Scientist: The target is the plasmid replication, integration and excision activator from Actinomycetes.

Its sequence is: MAIQKGHRFPMEHADAFPRGLMLLGPIGPDMEFERPNVQKADPATGLRQWAGAVSDPDEPKAKRASFVVTFLAEVQPVPSTPELVAGSGIRMIELEGLTAEPRRMGQGEYTYVGYVYRATGIRGDVNSPAPVSKSSSAPRGETVKAGA

The starting antibody Fv is: VH: DVQLQESGPSLVKPSQTLSLTCSVTGDSITDNIWSWIRKFPGNRLEYMGFVALDGRTSYNPSLKSRISITRDTSKNQYYLDLNSVTTEDTATYYCANFFGDYWGQGTLVTVSA VL: DIVLTQSPATLSVTPGNSVSLSCRASQSVSSPLHWYQQKSHESPRLLIKYASTLLSGIPSRFSGSGSGTDFTLSINSVETEDFGMYFCQQLGKLPLTFGGGTKLEIK

Predicted structure:
């Protein structure tokens, strides 16, 4: 069975954003265009949609460094990480349930394959259950010691 | 393409308020964090402050309560007001985004009697 | 305030030679440090973000390195278009600050 149009490819946050991802301000409700008092619901899951502006510090093209992530959640995601610069609203975040959907973007002769990024939450969200113990983390990424 | 352009008076008298406008095209003003920066004679740059996506502002303490940064989303513009200027406020004023990817051309403002 | 001290203040170089420009912070910068070029009558141009990330469209002869308090901008085989002022900026602690600049000029 072939991959269907609109398929949402699961991704690990660390694979998509190896130098992290900055949330640039509050995550707000994503409202319907024709009914601006009605928050969009995701047709695949039925969950409410929220929008967050983000920036990838590793992206060398300024035009592509900032984009919007759509959050699928019943409650507004609220990150618990500290502001990177006090008063800026900028916070480093880790996305949970991240997917990427390829989509044709641009107009006319300037079309390209872009991605719609969706997440189900943010690690350590103020509105989420307490995080699990981290005693099981695997920090020994050490391979071989150099024989110098 | 994102473009920024400063506008406002080139000459301001001491004790008056310096008021500048930054017009932004190619991006929505609500999708970035916007800054004012000035360059004094002698090539010294000073970061004046910014307005965040949610409208909160942060100002350089050296400017105390003399500075105000505001924005008008319907015009896609943001503004600098600097009160009680002196000749020491003579500088080239730039608008820019917080991360420094986009800068206006700069506008020289002279404070002189 | 974090003071960024750039040295030398002026660096005279013959085109084709390589140079290194220093930016030293008065306390550790836990957030990104950026490098800008500014030519006469132009606005600053971002060259390097987050100490070492070269922006698209900037020649590969430019590179950035360093961490903590000591940062370096390197230019391999300087070209005549590279002459001008170079500034570092820290974006980690309020107030955000710039270095005093290094003037790169023809020898």
């Amino acid at each position: 069975m072939a991959i269907q149009k609109g398929h949402r490819f699961p991704m690990e946050h660390a694979d998509a954003f190896p130098r992290g991802l900055m949330l640039l301000g509050p995550i707000g409700p994503d409202m319907e265009f024709e009914r601006p008092n009605v928050q969009k619901a995701d047709p695949a899951t039925g969950l409410r949609q929220w929008a967050g502006a983000v920036s990838d510090p590793d992206e060398p093209k300024a035009k592509r460094a900032s984009f919007v992530v759509t959050f699928l959640a019943e409650v507004q995601p609220v990150p618990s990480t500290p502001e990177l610069v006090a008063g800026s609203g900028i916070r480093m975040i880790e996305l949970e349930g991240l997917t990427a959907e390829p989509r044709r973007m641009g107009q006319g002769e300037y079309t390209y394959v872009g991605y719609v990024y969706r997440a189900t939450g943010i690690r350590g969200d103020v509105n989420s259950p307490a995080p699990v113990s981290k005693s099981s983390s695997a920090p020994r990424g050490e391979t071989v010691k150099a024989g110098a | 393409d994102v473009q920024l352009q400063e506008s406002g008076p080139s000459l301001v008298k001491p004790s008056q308020t310096l008021s500048l406008t930054c017009s932004v095209t190619g991006d929505s003003i609500t999708d970035n964090i916007w800054s004012w920066i000035r360059k004094f004679p002698g090539n010294r740059l000073e970061y004046m402050g910014f307005v965040a996506l949610d409208g909160r502002t942060s100002y350089n303490p050296s400017l105390k309560s003399r500075i105000s940064i505001t924005r008008d989303t319907s015009k896609n513009q943001y503004y600098l007001d600097l009160n009680s200027v002196t000749t020491e406020d003579t500088a080239t004023y730039y608008c820019a985004n917080f991360f420094g990817d986009y800068w206006g051309q700069g506008t020289l403002v002279t404070v002189s009697a | 305030d974090i003071v960024l001290t750039q040295s030398p203040a002026t660096l005279s170089v013959t085109p084709g030679n390589s140079v290194s420009l220093s930016c030293r912070a008065s306390q550790s910068v836990s957030s990104p440090l950026h490098w800008y070029q500014q030519k006469s009558h132009e606005s600053p141009r971002l060259l390097i973000k987050y100490a070492s990330t070269l922006l698209s469209g900037i020649p590969s002869r430019f590179s950035g390195s360093g961490s903590g308090t000591d940062f370096t901008l390197s230019i391999n085989s300087v070209e005549t278009e590279d002459f001008g002022m170079y500034f570092c900026q820290q974006l980690g602690k309020l107030p955000l600050t710039f270095g005093g600049g290094t003037k790169l000029e023809i020898k």

Where is the site?

Colleague: It is mostly loops, around target residues 19–26, 53–68 and 83–90. All structures and outcomes here are predicted by a model, not measured. Binder residues carry a VH or VL label and are numbered sequentially along each chain.

Scientist: VL Tyr50, in CDR-L2, rests against target Met22 and Pro57. What does VL Tyr50Phe do?

Colleague: The calculation favors it, and it becomes the current lead. Both contacts stay, and its backbone hydrogen-bonds to target Arg19, while VH Tyr102 gains a bond to the target Lys63 backbone. This nonpolar patch probably suits a ring without a hydroxyl.

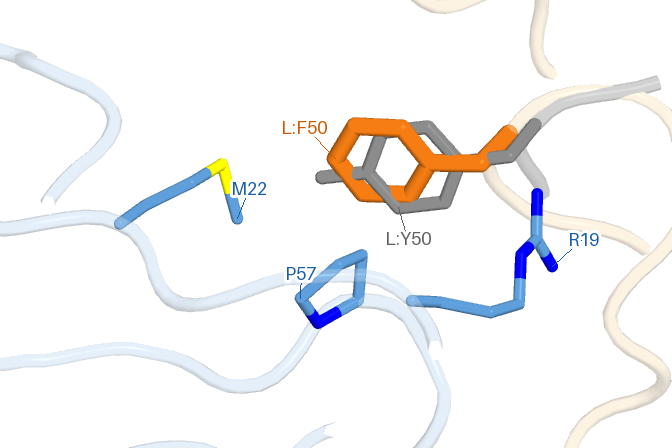
VL Tyr50Phe, with the old side chain gray, the new one orange, and target Arg19, Met22 and Pro57 blue. In every panel, a dashed line is a polar contact in that particular model; only those that persist from model to model count as bonds in the text.

Scientist: What about VH Phe99Tyr + VL Leu91Phe? VH Phe99, in CDR-H3, meets target Met22, Leu24 and Ile90, while VL Leu91 grazes target Val85.

Colleague: By the model, this variant is far less likely to bind. No reliable pose emerges, so contacts cannot explain the result or single out either swap.

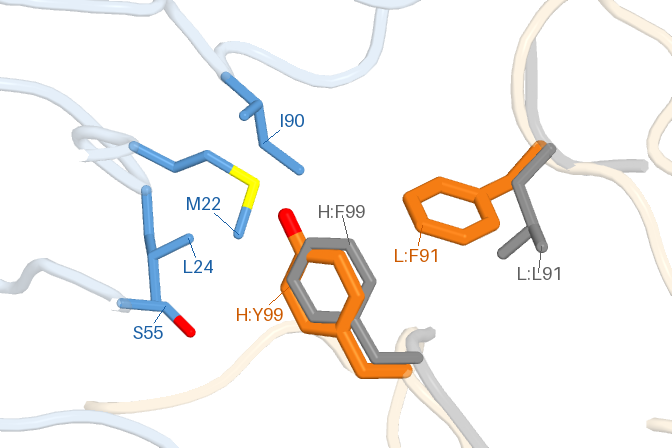
VH Phe99Tyr + VL Leu91Phe, with target Met22, Leu24, Ser55 and Ile90.

Scientist: Framework VL Lys49 touches target Pro57 and hydrogen-bonds to the target Glu59 backbone. How does VL Lys49Trp fare?

Colleague: It is strongly disfavored by the calculation. Tryptophan contacts target Pro57 and bonds to its backbone, but the pose shifts and VH Tyr102 loses its bond to target Lys63. The ring may be too bulky here.

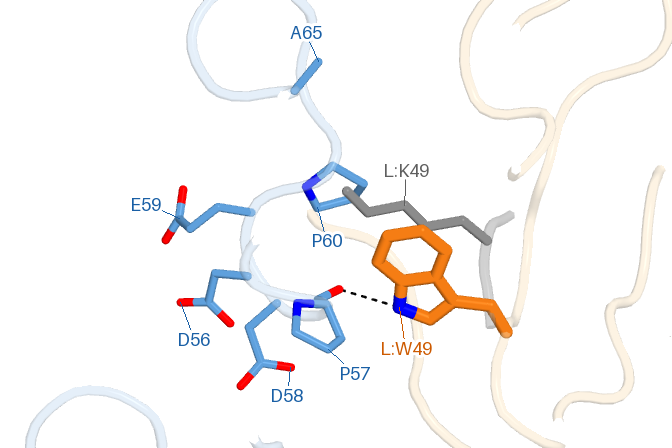
VL Lys49Trp beside target Asp56 through Pro60.

Scientist: And VH Ala52Ser + VL Leu55Glu? The CDR-H2 alanine sits against target Ser88, and the CDR-L2 leucine brushes target Pro60.

Colleague: Binding is much less likely, by the model. Serine only skims target Gly87 and Ser88, and glutamate finds no steady partner. Added polarity may suit these spots poorly, though the two effects are not separated.

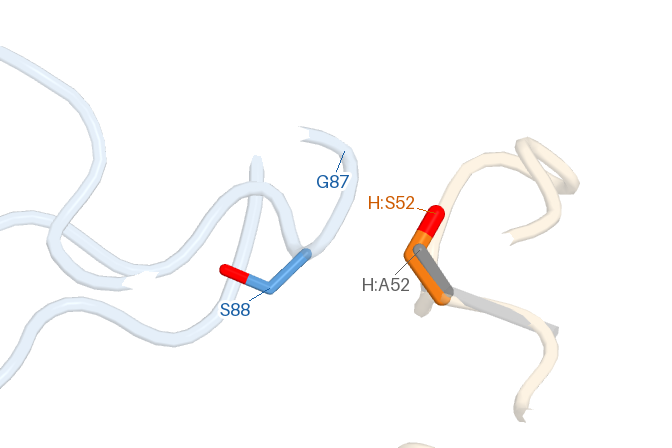
VH Ala52Ser near target Gly87 and Ser88.

Scientist: VH Leu53 lies against target Leu24 and Gly25. What about VH Leu53Val + VL Leu55Met, which also replaces the leucine by target Pro60?

Colleague: This pair is favored by the calculation and joins the current lead. Valine keeps both contacts, and methionine settles against target Pro60 and Ala62, although some contacts with target Ala86 and Gly87 disappear. Methionine's flexible reach may help, but either swap could be responsible.

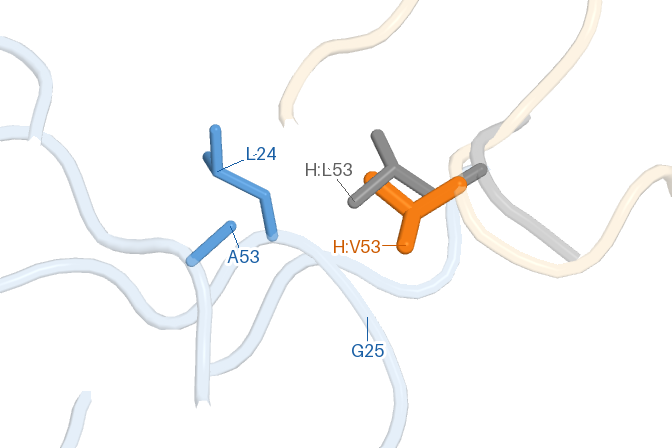
VH Leu53Val with target Leu24, Gly25 and Ala53.

Scientist: Consider VH Asp31Met + VL Leu54Phe. The CDR-H1 aspartate lightly touches target Leu24, Ala53 and Val68, and the leucine just reaches target Pro60.

Colleague: The variant is about as likely to bind, by the model, so the current lead stays. Methionine meets target Ala53 and Val68, and phenylalanine meets target Val144, Lys145 and Ala146. These added contacts bring no evident gain.

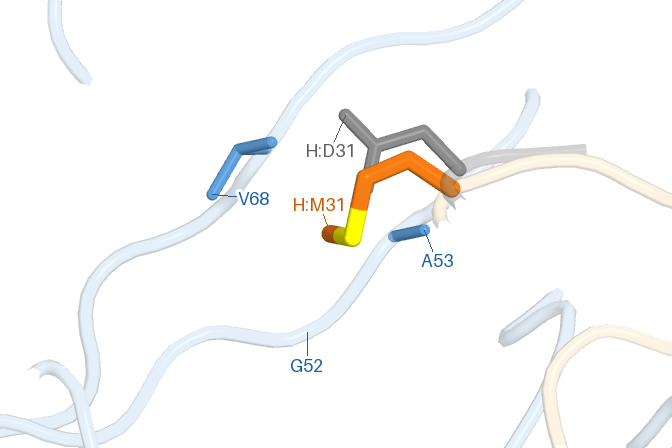
VH Asp31Met near target Gly52, Ala53 and Val68, with the old binder laid onto the new pose.

Scientist: VH Asp54, in CDR-H2, leans on target Pro26. What happens with VH Asp54Val?

Colleague: The calculation disfavors it. Valine still touches that proline, but VH Phe99 loses target Leu24. Aspartate may help shape its loop, though that is an inference.

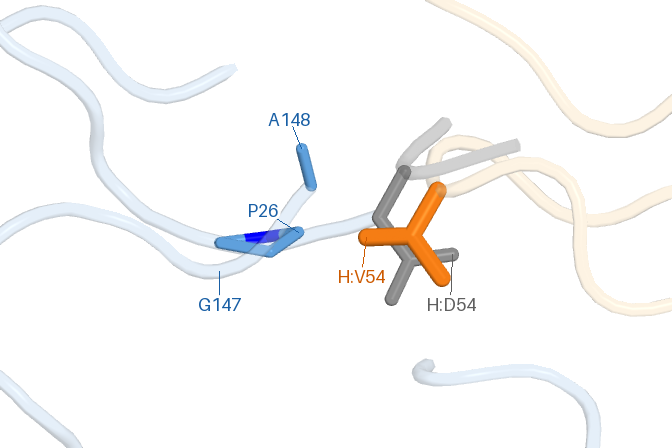
VH Asp54Val with target Pro26, Gly147 and Ala148.

Scientist: What of VH Asp31Arg + VH Asp101Glu? The former aspartate has those light contacts around target Val68, and the latter, in CDR-H3, rests on target Ala62.

Colleague: The model rates this more likely to bind, and both swaps enter the current lead. Arginine lies against target Val68, while glutamate keeps target Ala62. No new salt bridge appears, so longer side chains may simply fit better. Neither swap can take sole credit.

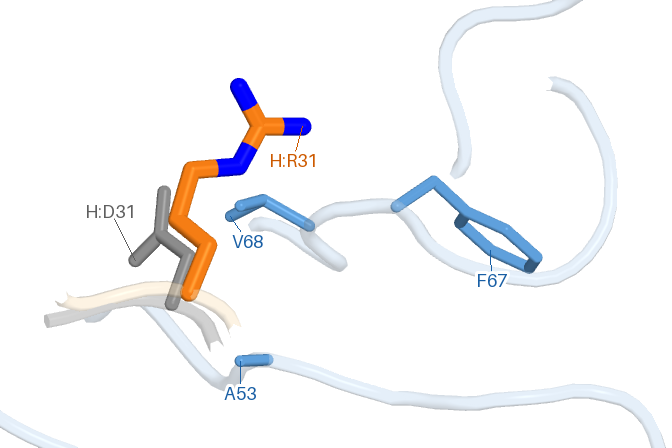
VH Asp31Arg beside target Ala53, Phe67 and Val68.

Scientist: VH Phe98 touches target Ile90, which VH Phe99 shares along with target Met22 and Leu24. How about VH Phe98Ser + VH Phe99Asn?

Colleague: That is heavily disfavored by the calculation. Serine touches target Val85, asparagine has no stable contact, and VH Arg56 loses its salt bridge to target Glu83. Small polar groups probably cannot cover this hydrophobic patch.

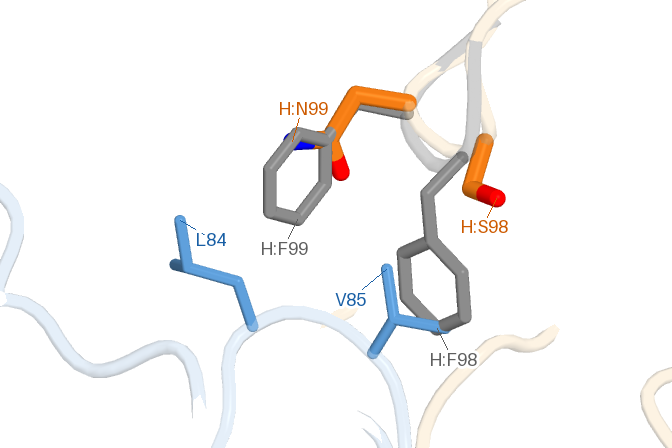
VH Phe98Ser + VH Phe99Asn near target Leu84 and Val85, with the old binder laid onto the new pose.

Scientist: VH Phe99Met + VL Ser56Ile changes that ring again, plus a CDR-L2 serine that touches target Pro60 and Lys61 and bonds to the proline, backbone to backbone. What follows?

Colleague: It is less likely to bind, by the model. Isoleucine preserves the serine's contacts, but methionine keeps only target Met22. Lost ring coverage is a plausible cause, though it is not isolated.

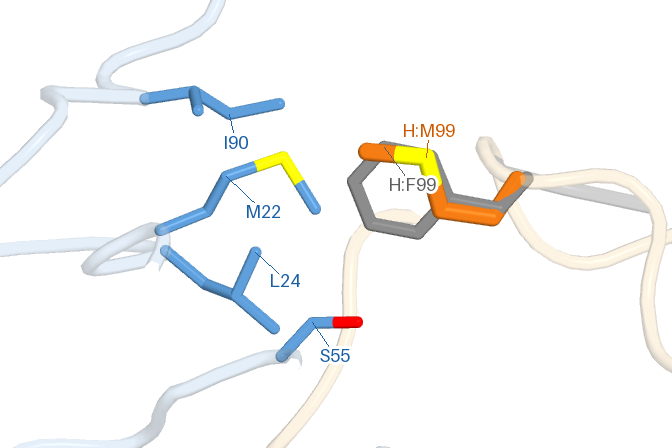
VH Phe99Met with target Met22, Leu24, Ser55 and Ile90.

Scientist: And VH Asp54Leu + VL Ser56Leu, replacing the aspartate on target Pro26 and that same serine?

Colleague: The calculation strongly disfavors the pair. Both leucines retain the old contacts. Elsewhere, despite some gains, VH Phe99 loses target Leu24 and VH Tyr102 loses its bond to target Lys63. The swaps may subtly reseat the binder.

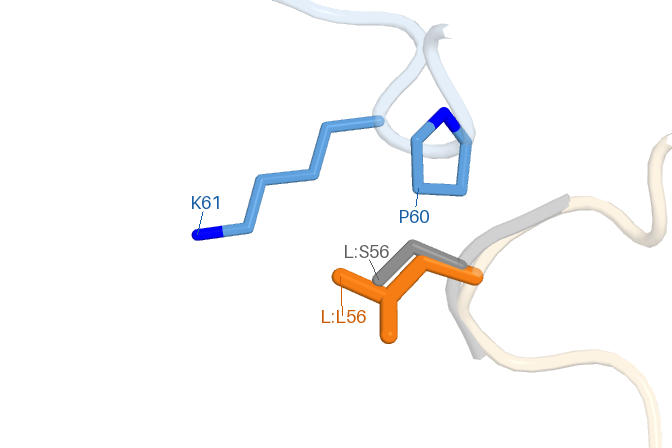
VL Ser56Leu beside target Pro60 and Lys61.

Scientist: VL Met55 rests on target Pro60, and VL Lys93, in CDR-L3, grazes target Val85. What does VL Met55Val + VL Lys93Gly do?

Colleague: It makes binding far less likely, by the model. Valine hardly reaches the proline, and glycine has no lasting contact. Other binder residues gain contacts with target Ala86 and Gly87 but lose some with target Leu24, Pro57 and Ala62.

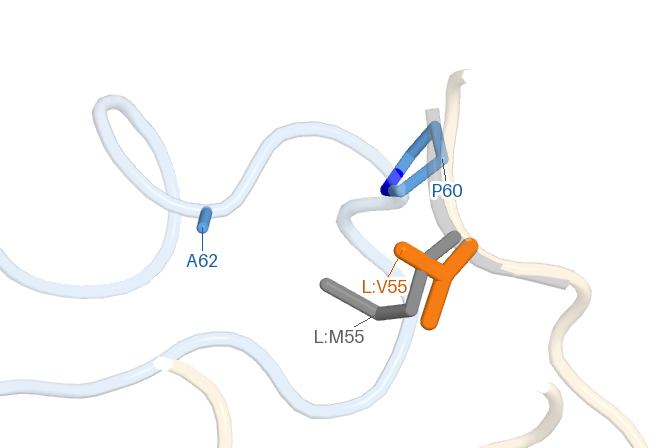
VL Met55Val, from the paired swap, with target Pro60 and Ala62.

Scientist: What about VL Met55Val alone, at that proline contact?

Colleague: The calculation disfavors it, though less severely. Valine again only brushes target Pro60, probably because it is too short. The comparison suggests that VL Lys93Gly adds a cost in the pair, perhaps by loosening its loop.

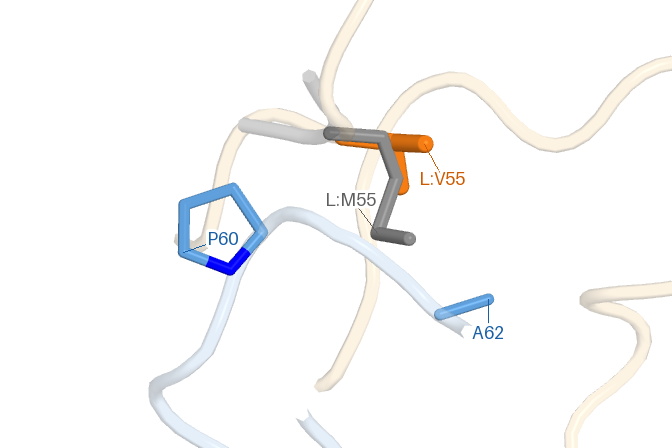
VL Met55Val alone, with target Pro60 and Ala62.

Scientist: Take VH Phe99Ile + VL Met55Tyr, changing the ring on target Met22, Leu24 and Ile90 and the methionine on target Pro60.

Colleague: The model finds this much less likely to bind. Isoleucine holds only target Met22, and tyrosine trades the proline for target Ala62. Hydrogen bonds to the target backbone also rearrange. Shape seems to matter beyond hydrophobicity alone.

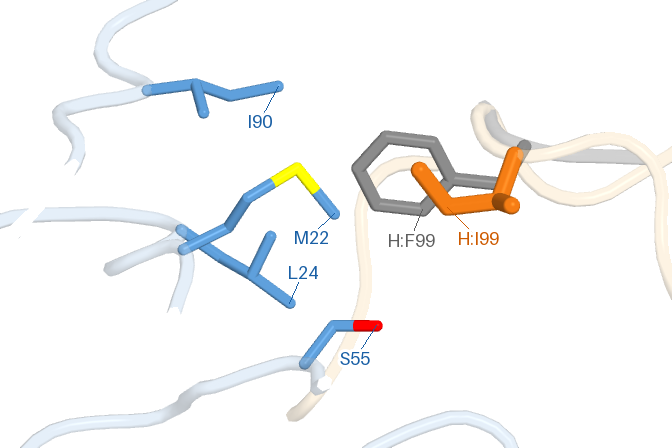
VH Phe99Ile with target Met22, Leu24, Ser55 and Ile90.

Scientist: VH Val53 contacts target Leu24 and Gly25. How does VH Val53Pro compare?

Colleague: It is neither favored nor disfavored by the calculation, so valine stays. Proline keeps only target Leu24, and VH Arg56 exchanges its salt bridge for a bond to the target Ser88 backbone. VH Asn32 gains a hydrogen bond to target Ser66. Gains and losses may cancel.

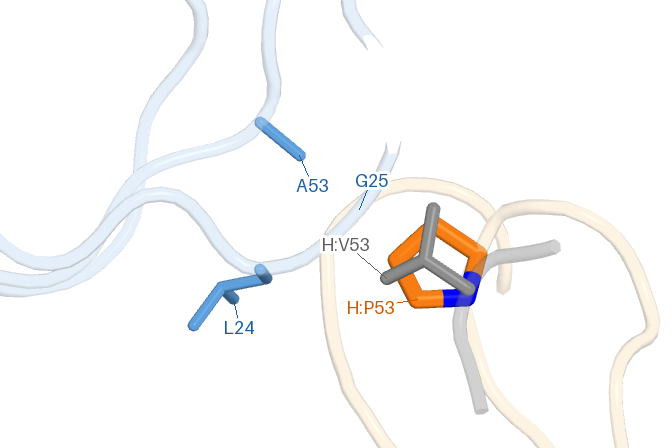
VH Val53Pro near target Leu24, Gly25 and Ala53.

Scientist: In the current lead, VH Asn32 skims target Leu24 and Ser66. What about VH Asn32Met?

Colleague: Binding is about equally likely, by the model, and the swap is not kept. Methionine only grazes target Ser66, suggesting a peripheral position.

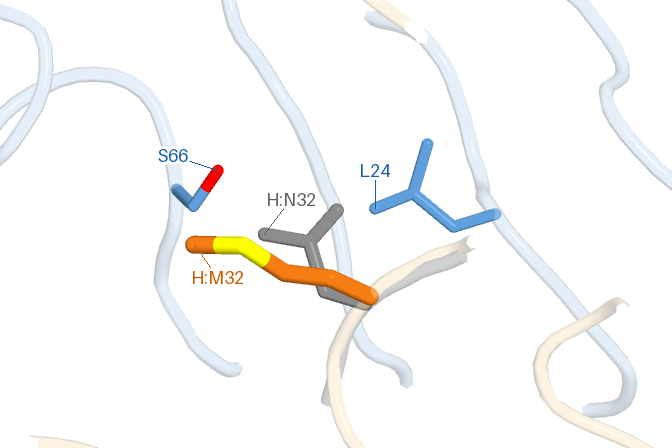
VH Asn32Met beside target Leu24 and Ser66.

Scientist: Which design is best overall?

Colleague: It carries VH Asp31Arg + VH Leu53Val + VH Asp101Glu + VL Tyr50Phe + VL Leu55Met. By the model, it is far more likely to bind than the start, and its interface is confidently predicted.

Its sequence is: VH: DVQLQESGPSLVKPSQTLSLTCSVTGDSITRNIWSWIRKFPGNRLEYMGFVAVDGRTSYNPSLKSRISITRDTSKNQYYLDLNSVTTEDTATYYCANFFGEYWGQGTLVTVSA VL: DIVLTQSPATLSVTPGNSVSLSCRASQSVSSPLHWYQQKSHESPRLLIKFASTLMSGIPSRFSGSGSGTDFTLSINSVETEDFGMYFCQQLGKLPLTFGGGTKLEIK

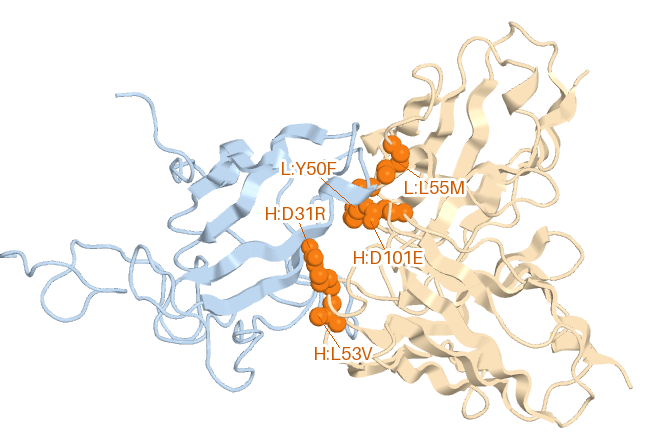
The whole final complex, with the target pale blue, the binder pale orange, and side chains that differ from the start as orange spheres.

Scientist: What does this target want from a binder?

Colleague: The predictions favor aromatic cover for its hydrophobic patch: VH Phe99 across target Met22, Leu24 and Ile90, VH Phe98 on target Ile90, and VL Phe50 on target Met22 and Pro57. Along target residues 56–63, they favor hydrogen bonds to the backbone from VL Lys49, VL Ser56 and VH Tyr102, with a long, flexible, nonpolar VL Met55 against target Pro60. The preferred design also has long, charged VH Arg31 and VH Glu101, compact VH Val53, and a salt bridge from VH Arg56 to target Glu83.

The predictions argue against tryptophan at VL 49, valine at VL 55 and branched hydrophobic residues at VH 54. Every variant replacing VH Phe99 or VL Ser56 is disfavored too, though each also carries another swap.